A site built mostly from helices, with leucines and aromatic rings lying among a few charged groups, poses a chemical problem: a binder must cover the nonpolar surface while leaving nearby charges either solvated or paired. The target here is an HTH hxlR-type domain-containing protein from Hymenobacter, and the binder is a helical miniprotein of 88 residues. All structures are computed, so every effect on binding is a prediction rather than a measurement.

Target sequence: MARQKLTAWLDAKSNLDETCIVHQALNLLASKWLLLILLALMQRPKRNSELQKQIRGVSPKMLSQSLRQLEARGLVHRRVFAEVPPHVEYSLTPFGESVAPLLAELCEWSFAWEAQVLAKVQ

Starting binder: SNHMATLRRIAEAMEKFIEEIPEDMEPEREQAKEILRLARKILANPTAENIREWKEANEKYAEATDDGIIKILWAGMAMLAEGMLLSQ

Co-folded model of the target and the binder:
């Protein structure tokens, strides 16, 4: 009975069109690159190459695109150090530092929920 | 998972988030304050009525804001509320 309600709820969410706010949220939450970058920068500011190494499977193009998205949303700050050779670091803005824990809690909850569903099927 | 433990941690994180919302996002700051108030109402008294009120507020505010990250936060909290209701 509880499993049937859960399955119906999950099916309903997966069938929502792209204009539904829940569907848009699931798409963004499913974008692991944005979340993984925010989580990595919670540790300390990092260069593109450090993020590339830490986030396995992200292409250089996807990483650059994701960093641009986060910067445009005001979550990440890009800083150029005028040294020889010059380098670029990315860091969380104060706003980004306040957002990342909220996203982490929601993602952790959604992963735990999925694991509980799978455990019950076995 | 323990939905109430998650809600408690979210409420704690919301306090700092409200302080850091940029000044030009006043509607979102007011949304966040109301969402936190309703979350605390659930923590004090976890009735279906209180959870539903919180869910509906999050849905309304997610639709109202143009900020993509804020939309995701509110939509995610509405999903958590739905999970809490299904657990009853």
């Amino acid at each position: 009975m509880a499993r049937q309600k859960l399955t119906a709820w999950l099916d309903a969410k997966s069938n929502l069109d792209e204009t539904c706010i829940v569907h848009q949220a699931l798409n963004l939450l499913a974008s692991k690159w944005l979340l993984l970058i925010l989580l990595a920068l919670m540790q300390r500011p990092k260069r593109n190459s450090e993020l590339q190494k830490q986030i396995r499977g992200v292409s250089p193009k996807m990483l650059s695109q994701s960093l641009r998205q986060l910067e445009a949303r005001g979550l990440v700050h890009r800083r150029v150090f005028a040294e020889v050779p010059p380098h670029v670091e990315y860091s969380l803005t104060p706003f980004g530092e306040s957002v990342a824990p909220l996203l982490a809690e929601l993602c952790e909850w959604s992963f735990a929920w999925e694991a509980q569903v799978l455990a019950k099927v076995q | 998972s323990n939905h109430m433990a998650t809600l408690r941690r979210i409420a704690e994180a919301m306090e700092k988030f409200i302080e850091e919302i940029p000044e030009d996002m006043e509607p979102e700051r007011e949304q966040a304050k109301e969402i936190l108030r309703l979350a605390r109402k659930i923590l004090a008294n976890p009735t279906a009525e209180n959870i539903r009120e919180w869910k509906e507020a999050n849905e309304k505010y997610a639709e109202a804001t143009d900020d993509g990250i804020i939309k995701i936060l509110w939509a995610g909290m509405a999903m958590l509320a739905e999970g809490m209701l299904l657990s009853q």

Binder helix 1 initially lies along the target from P94 to W113. Binder helix 4 shares part of that surface and also reaches the target's W9, I21 to L29, R73 and L75. Substitutions always refer to the binder. Each candidate is made from, and compared with, the incumbent, the best design up to that point.

The first candidate combines I10A, M79F and E82S, and predicted affinity falls sharply. In the incumbent, I10 rests on target E105 and L106, M79 on target V22 and L26, and E82 on target W9. The candidate cannot be placed reliably. Lost packing or a poorly fitting rigid ring could be responsible, but the effects are not separable.

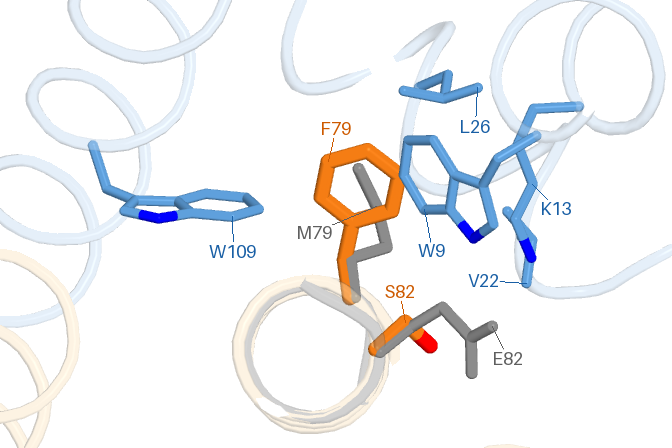
M79F and E82S are overlaid on the incumbent's pose, with old side chains gray, new ones orange, and target W9, K13, V22, L26 and W109 blue. The close-ups each come from a single predicted structure, whose polar contacts are dashed; the text goes by what most predictions agree on, which may be fewer bonds.

N2E alone produces a large predicted loss. Binder N2, near the start of helix 1, has no persistent contact with the target, and the candidate has no dependable binding mode. The contacts do not explain this result.

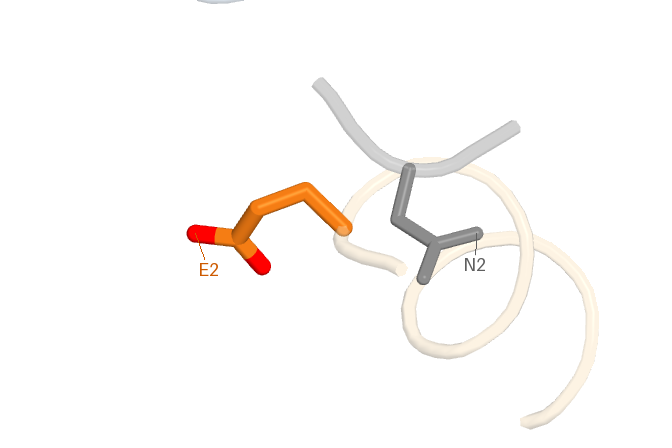
N2E is shown with no target residue near enough to draw.

With S87A, predicted binding is greatly reduced. Binder S87, at the end of helix 4, only grazes target W113, yet removing its hydroxyl leaves the complex ill defined. So marginal a contact offers little explanation.

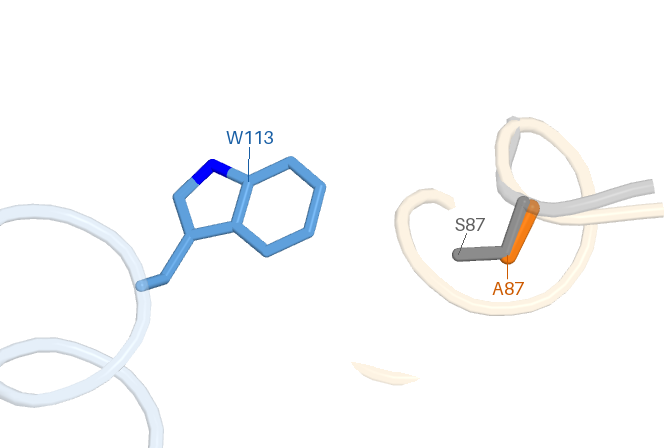
S87A is overlaid on the incumbent's pose beside target W113.

E20I leaves predicted binding essentially unchanged. Glutamate and isoleucine at this helix 1 position both lie against target P94 and S98, suggesting that the contact does not need a negative charge. The starting design remains the incumbent.

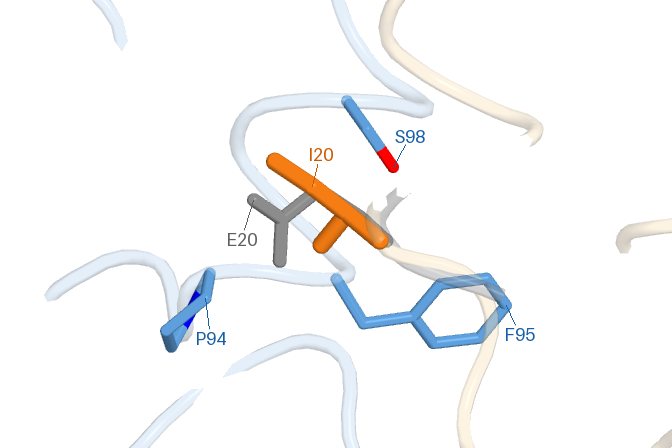
E20I is shown with target P94, F95 and S98.

When E20I is joined by E28H and G68D, predicted affinity rises. Binder I20 keeps the same partners, and position 28 in helix 2 has no lasting target contact in either form. In helix 4, D68 forms a salt bridge to target R73 where glycine had no steady partner. Since E20I alone is neutral, this charge pair is a plausible source of the gain, although G68D is not tested alone. All three substitutions are carried forward.

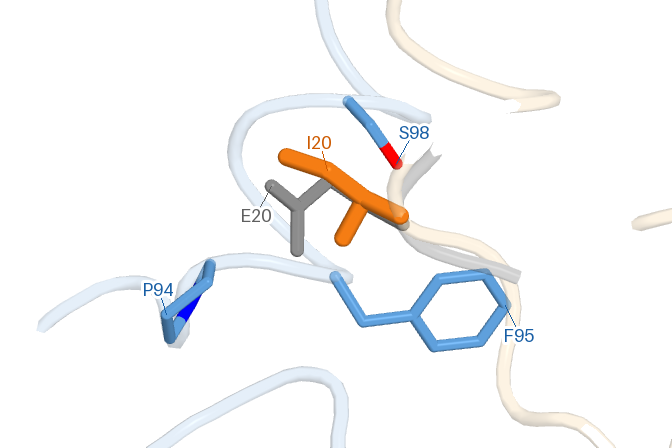
E20I, one of this candidate's substitutions, appears beside target P94, F95 and S98.

R9Y, P22L and D68S together make the modelled interface deteriorate severely. The incumbent's R9 and D68 pair with target E105 and R73, respectively, and its loop residue P22 touches target F95. Neither tyrosine nor serine can preserve a salt bridge, which may be why no credible complex emerges; the altered loop could also contribute.

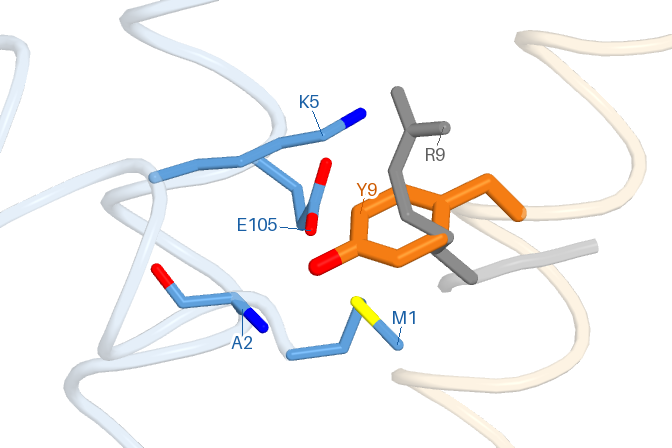
R9Y is overlaid on the incumbent's pose near target M1, A2, K5 and E105.

For R9M, I10F and P22M, the predicted loss is large. Methionine removes the binder charge facing target E105, phenylalanine brings a bulky ring to where isoleucine meets target E105 and L106, and the loop beside target F95 loses its rigid proline. Without a reliable placement, none of these can be singled out.

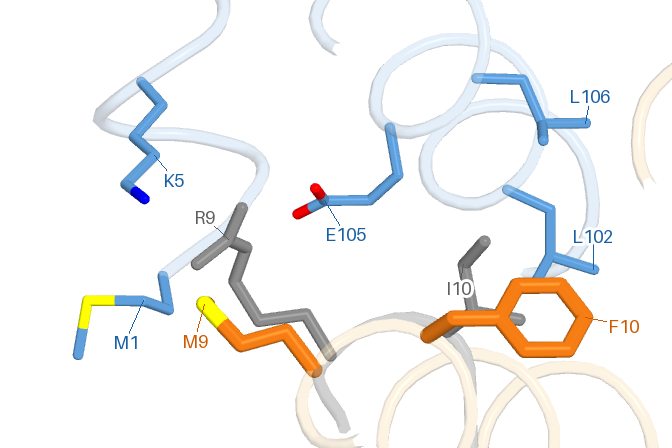
R9M and I10F are overlaid on the incumbent's pose with target M1, K5, L102, E105 and L106.

Under R9K, predicted affinity falls steeply. Binder R9 both lies against target E105 and forms a salt bridge with it, whereas the lysine candidate finds no well-defined pose. Positive charge alone therefore seems insufficient. Arginine's longer reach and flat guanidinium group, which can donate several hydrogen bonds, may be what this position needs.

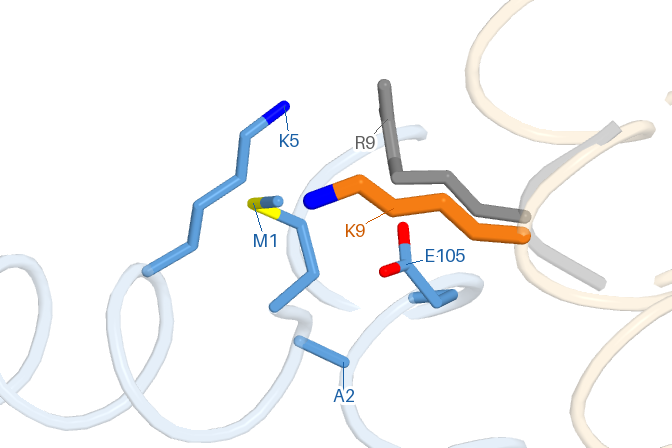
R9K is overlaid on the incumbent's pose near target M1, A2, K5 and E105.

With A13K, predicted binding is improved. Alanine at this helix 1 position touches only target L102. Lysine keeps that contact, extends to target P101 and E105, and forms a salt bridge with the latter. Its methylene chain probably covers nonpolar surface while delivering a charge to the glutamate that binder R9 also engages. A13K passes into the incumbent.

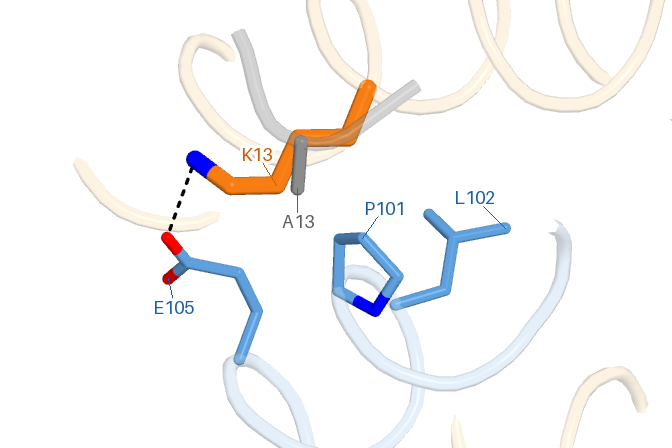
A13K is shown with target P101, L102 and E105.

The combination H3N, E63A and M79L leaves predicted affinity about level. Binder N3 retains the hydrogen bond to target W109 but not histidine's packing against W109 and W113. Binder A63 gives up a faint contact with target I21, and L79 keeps target W109 while losing L26. As the pose shifts, binder F17 and I20 gain contacts around target F95 and binder I69 loses several, so the changes may offset one another. The candidate is not retained.

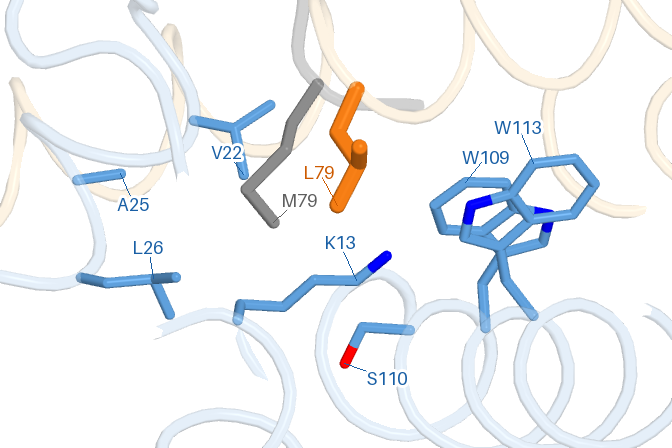
M79L is shown amid target residues including V22, L26, W109 and W113.

F17I, A75L and G83V bring a large predicted loss. The incumbent's F17 lies across target S98, V99 and L102, its A75 meets target I21, and its G83 skims target W113. Removing the ring or enlarging the two small residues could spoil the fit, but the candidate's placement is too uncertain to tell.

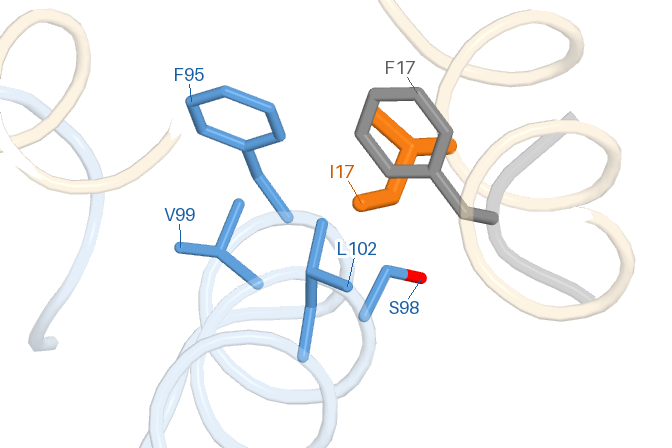
F17I is shown with target F95, S98, V99 and L102.

After H3L, I70K and E82K, predicted binding is strongly reduced. Leucine cannot reproduce the side-chain hydrogen bond from binder H3 to target W109, and K70 puts a charge where isoleucine meets target F95. Binder E82 has no stable partner in this incumbent. No trustworthy pose results, so these explanations remain tentative.

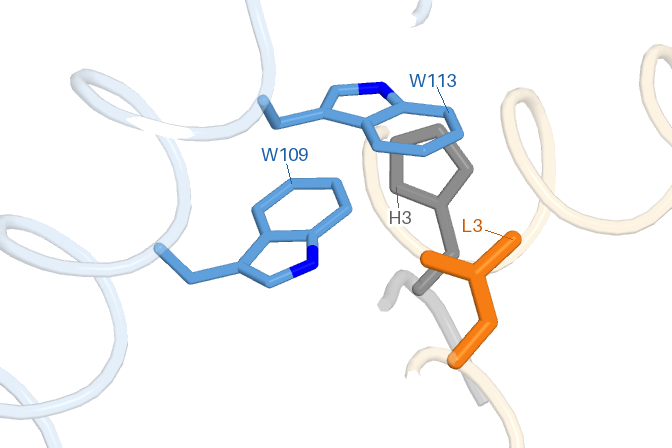
H3L is shown with target W109 and W113.

With T6V, I20T and I72V, the modelled interface improves. Binder V6 stays on target W109, with a methyl in place of a hydroxyl. Binder T20 hydrogen-bonds to target S98, which isoleucine only touched, and contacts P94 and F95. Binder position 72 moves from target L28 and L29 to L26.

The pose also shifts: binder K16 reaches target S98, F17 trades target S98 for F95, and I69 leaves target R73 and L75. Binder D68 recovers its salt bridge to target R73, which had lapsed in the incumbent. Better matched polarity and a reseated helix 4 may both help, though no substitution is isolated. All three are kept.

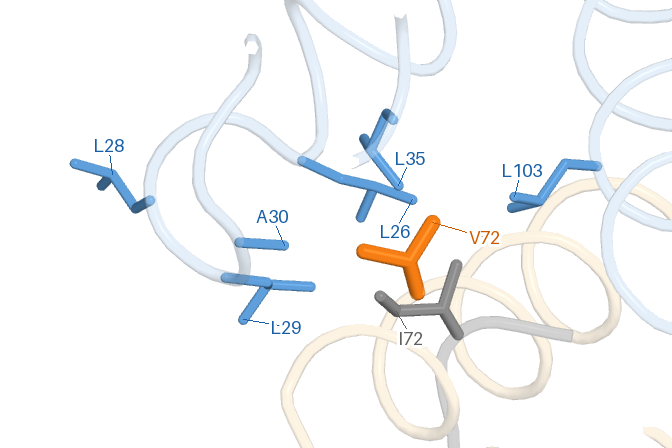
I72V is shown with target L26, L28, L29, A30, L35 and L103.

Predicted affinity drops markedly with R9Q, K13M and F17Y. The binder loses both positive charges that pair with target E105, and gains a hydroxyl on the ring facing target F95, V99 and L102. Either lost charge pairing or a buried polar group might account for the absence of a convincing complex.

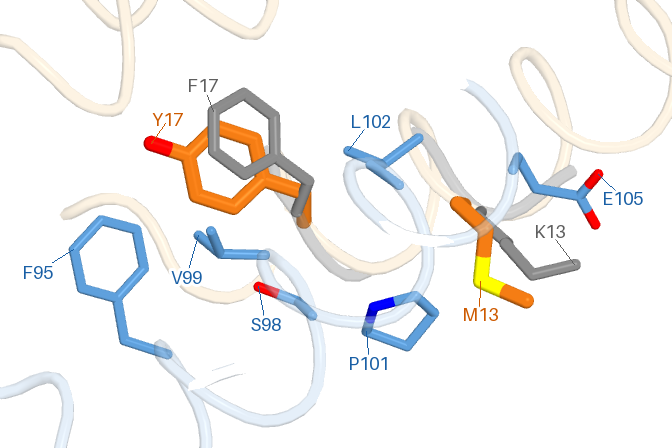
K13M and F17Y are overlaid on the incumbent's pose with target F95, S98, V99, P101, L102 and E105.

I10N, F17W and L80Y give a severe predicted loss. Asparagine places a polar amide where binder I10 covers target L102, E105 and L106. The other substitutions add bulk at existing contacts, position 17 against target F95, V99 and L102 and position 80 against target W109. Desolvation and crowding are both possible causes, as the candidate has no reliable pose to inspect.

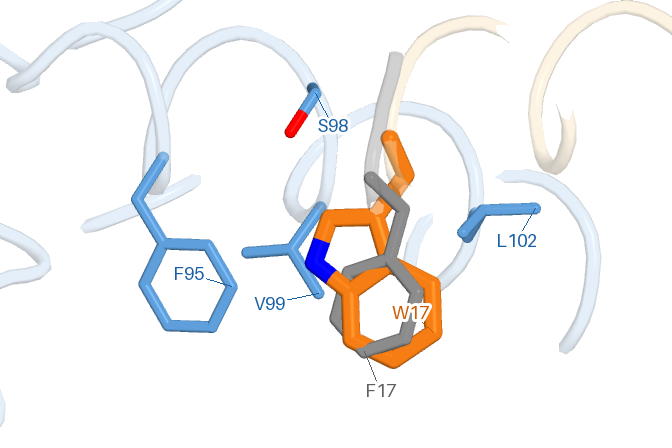
F17W is shown with target F95, S98, V99 and L102.

On introducing V6T, I69H and V72I, the modelled interface deteriorates greatly. Binder T6 still meets target W109, but H69 lies at target R73 and L75 rather than on L34 and L38. Binder I72 exchanges target L26 for L28, L29 and L103, and binder K71 loses target L29. The two reversions and the more polar histidine appear to undo the incumbent's seating of helix 4, with their individual shares unknown.

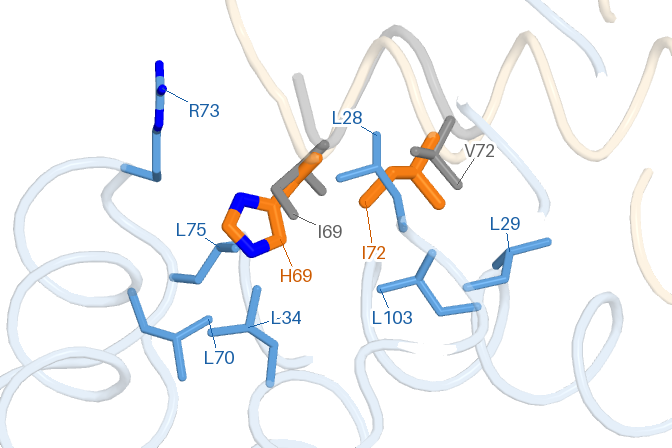
I69H and V72I are shown with target residues including L28, L29, L34, R73, L75 and L103.

G83A makes no appreciable difference to predicted binding. The added methyl turns a glancing approach to target W109 and W113 into direct packing, but binder L86 loses its contact with target W113. One contact seems to replace another, and the incumbent stands.

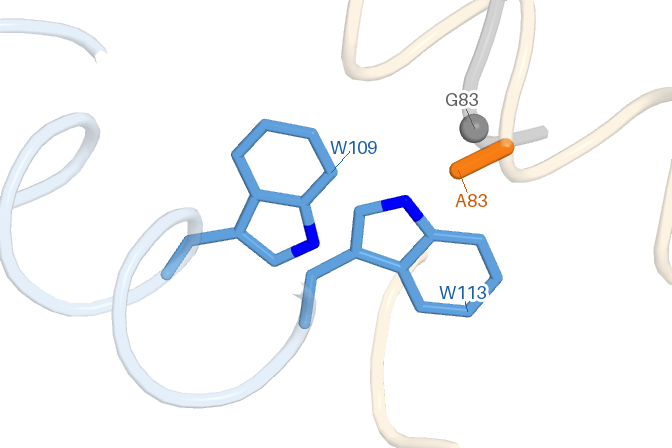
G83A is shown with target W109 and W113.

With V72L, G76N and G83N, predicted binding is much reduced. Binder L72 meets target L103 instead of L26. Where the glycines only brushed the target, N76 contacts target L106 and hydrogen-bonds to S110, and N83 lies on target W109 and W113. However, binder H3, I10 and L86 lose packing against target W109, L102 and W113, respectively. The larger side chains may wedge the surfaces apart, costing more than a new hydrogen bond returns.

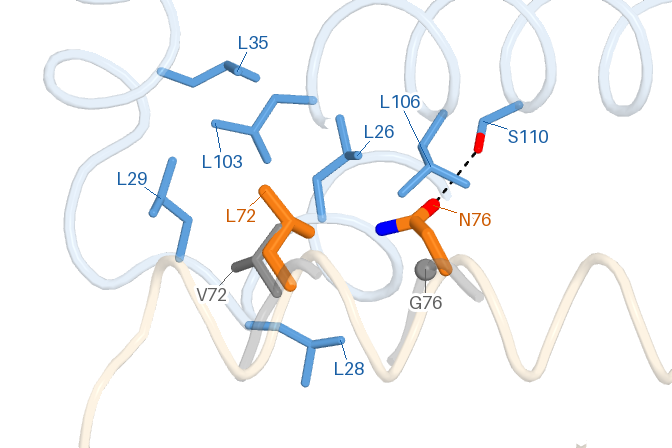
V72L and G76N are shown with target residues including L26, L103, L106 and S110.

The best design overall is the one reached with T6V, I20T and I72V. It differs from the start by T6V, A13K, E20T, E28H, G68D and I72V, its predicted binding is greatly improved, and its interface is modelled with confidence.

Final binder: SNHMAVLRRIAEKMEKFIETIPEDMEPHREQAKEILRLARKILANPTAENIREWKEANEKYAEATDDDIIKVLWAGMAMLAEGMLLSQ

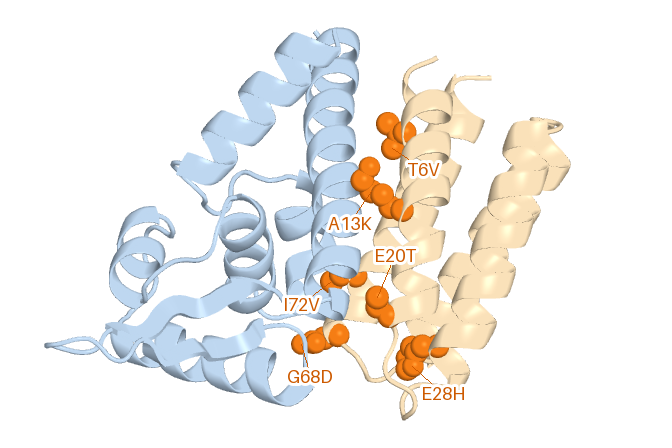
The final complex shows the target in pale blue and the binder in pale orange, with side chains that differ from the start as orange spheres.

The predictions favor a nonpolar face across two helices, bordered by matched polar groups. On helix 1, binder I10, M14 and F17 supply hydrophobic side chains around target L102, while arginine at 9 and lysine at 13 pair with target E105. Binder H3 and V6 engage target W109, and T20 offers a hydrogen bond to target S98. On helix 4, an acidic residue at 68 faces target R73, I69 covers target L34 and L38, and a compact V72 meets target L26. Binder L73, M77, M79, L80 and L86 extend the nonpolar cover from target L102 to W113.

Single substitutions support R9 and K13 most directly; most other preferences rest on combined changes or modelled contacts. The predictions disfavor replacing binder R9, even with lysine, as well as N2E and S87A, for reasons the contacts do not reveal. More tentatively, they favor keeping I10 and F17, avoiding polar residues at binder positions 69 and 70, and leaving positions 76 and 83 small, with alanine tolerated at 83.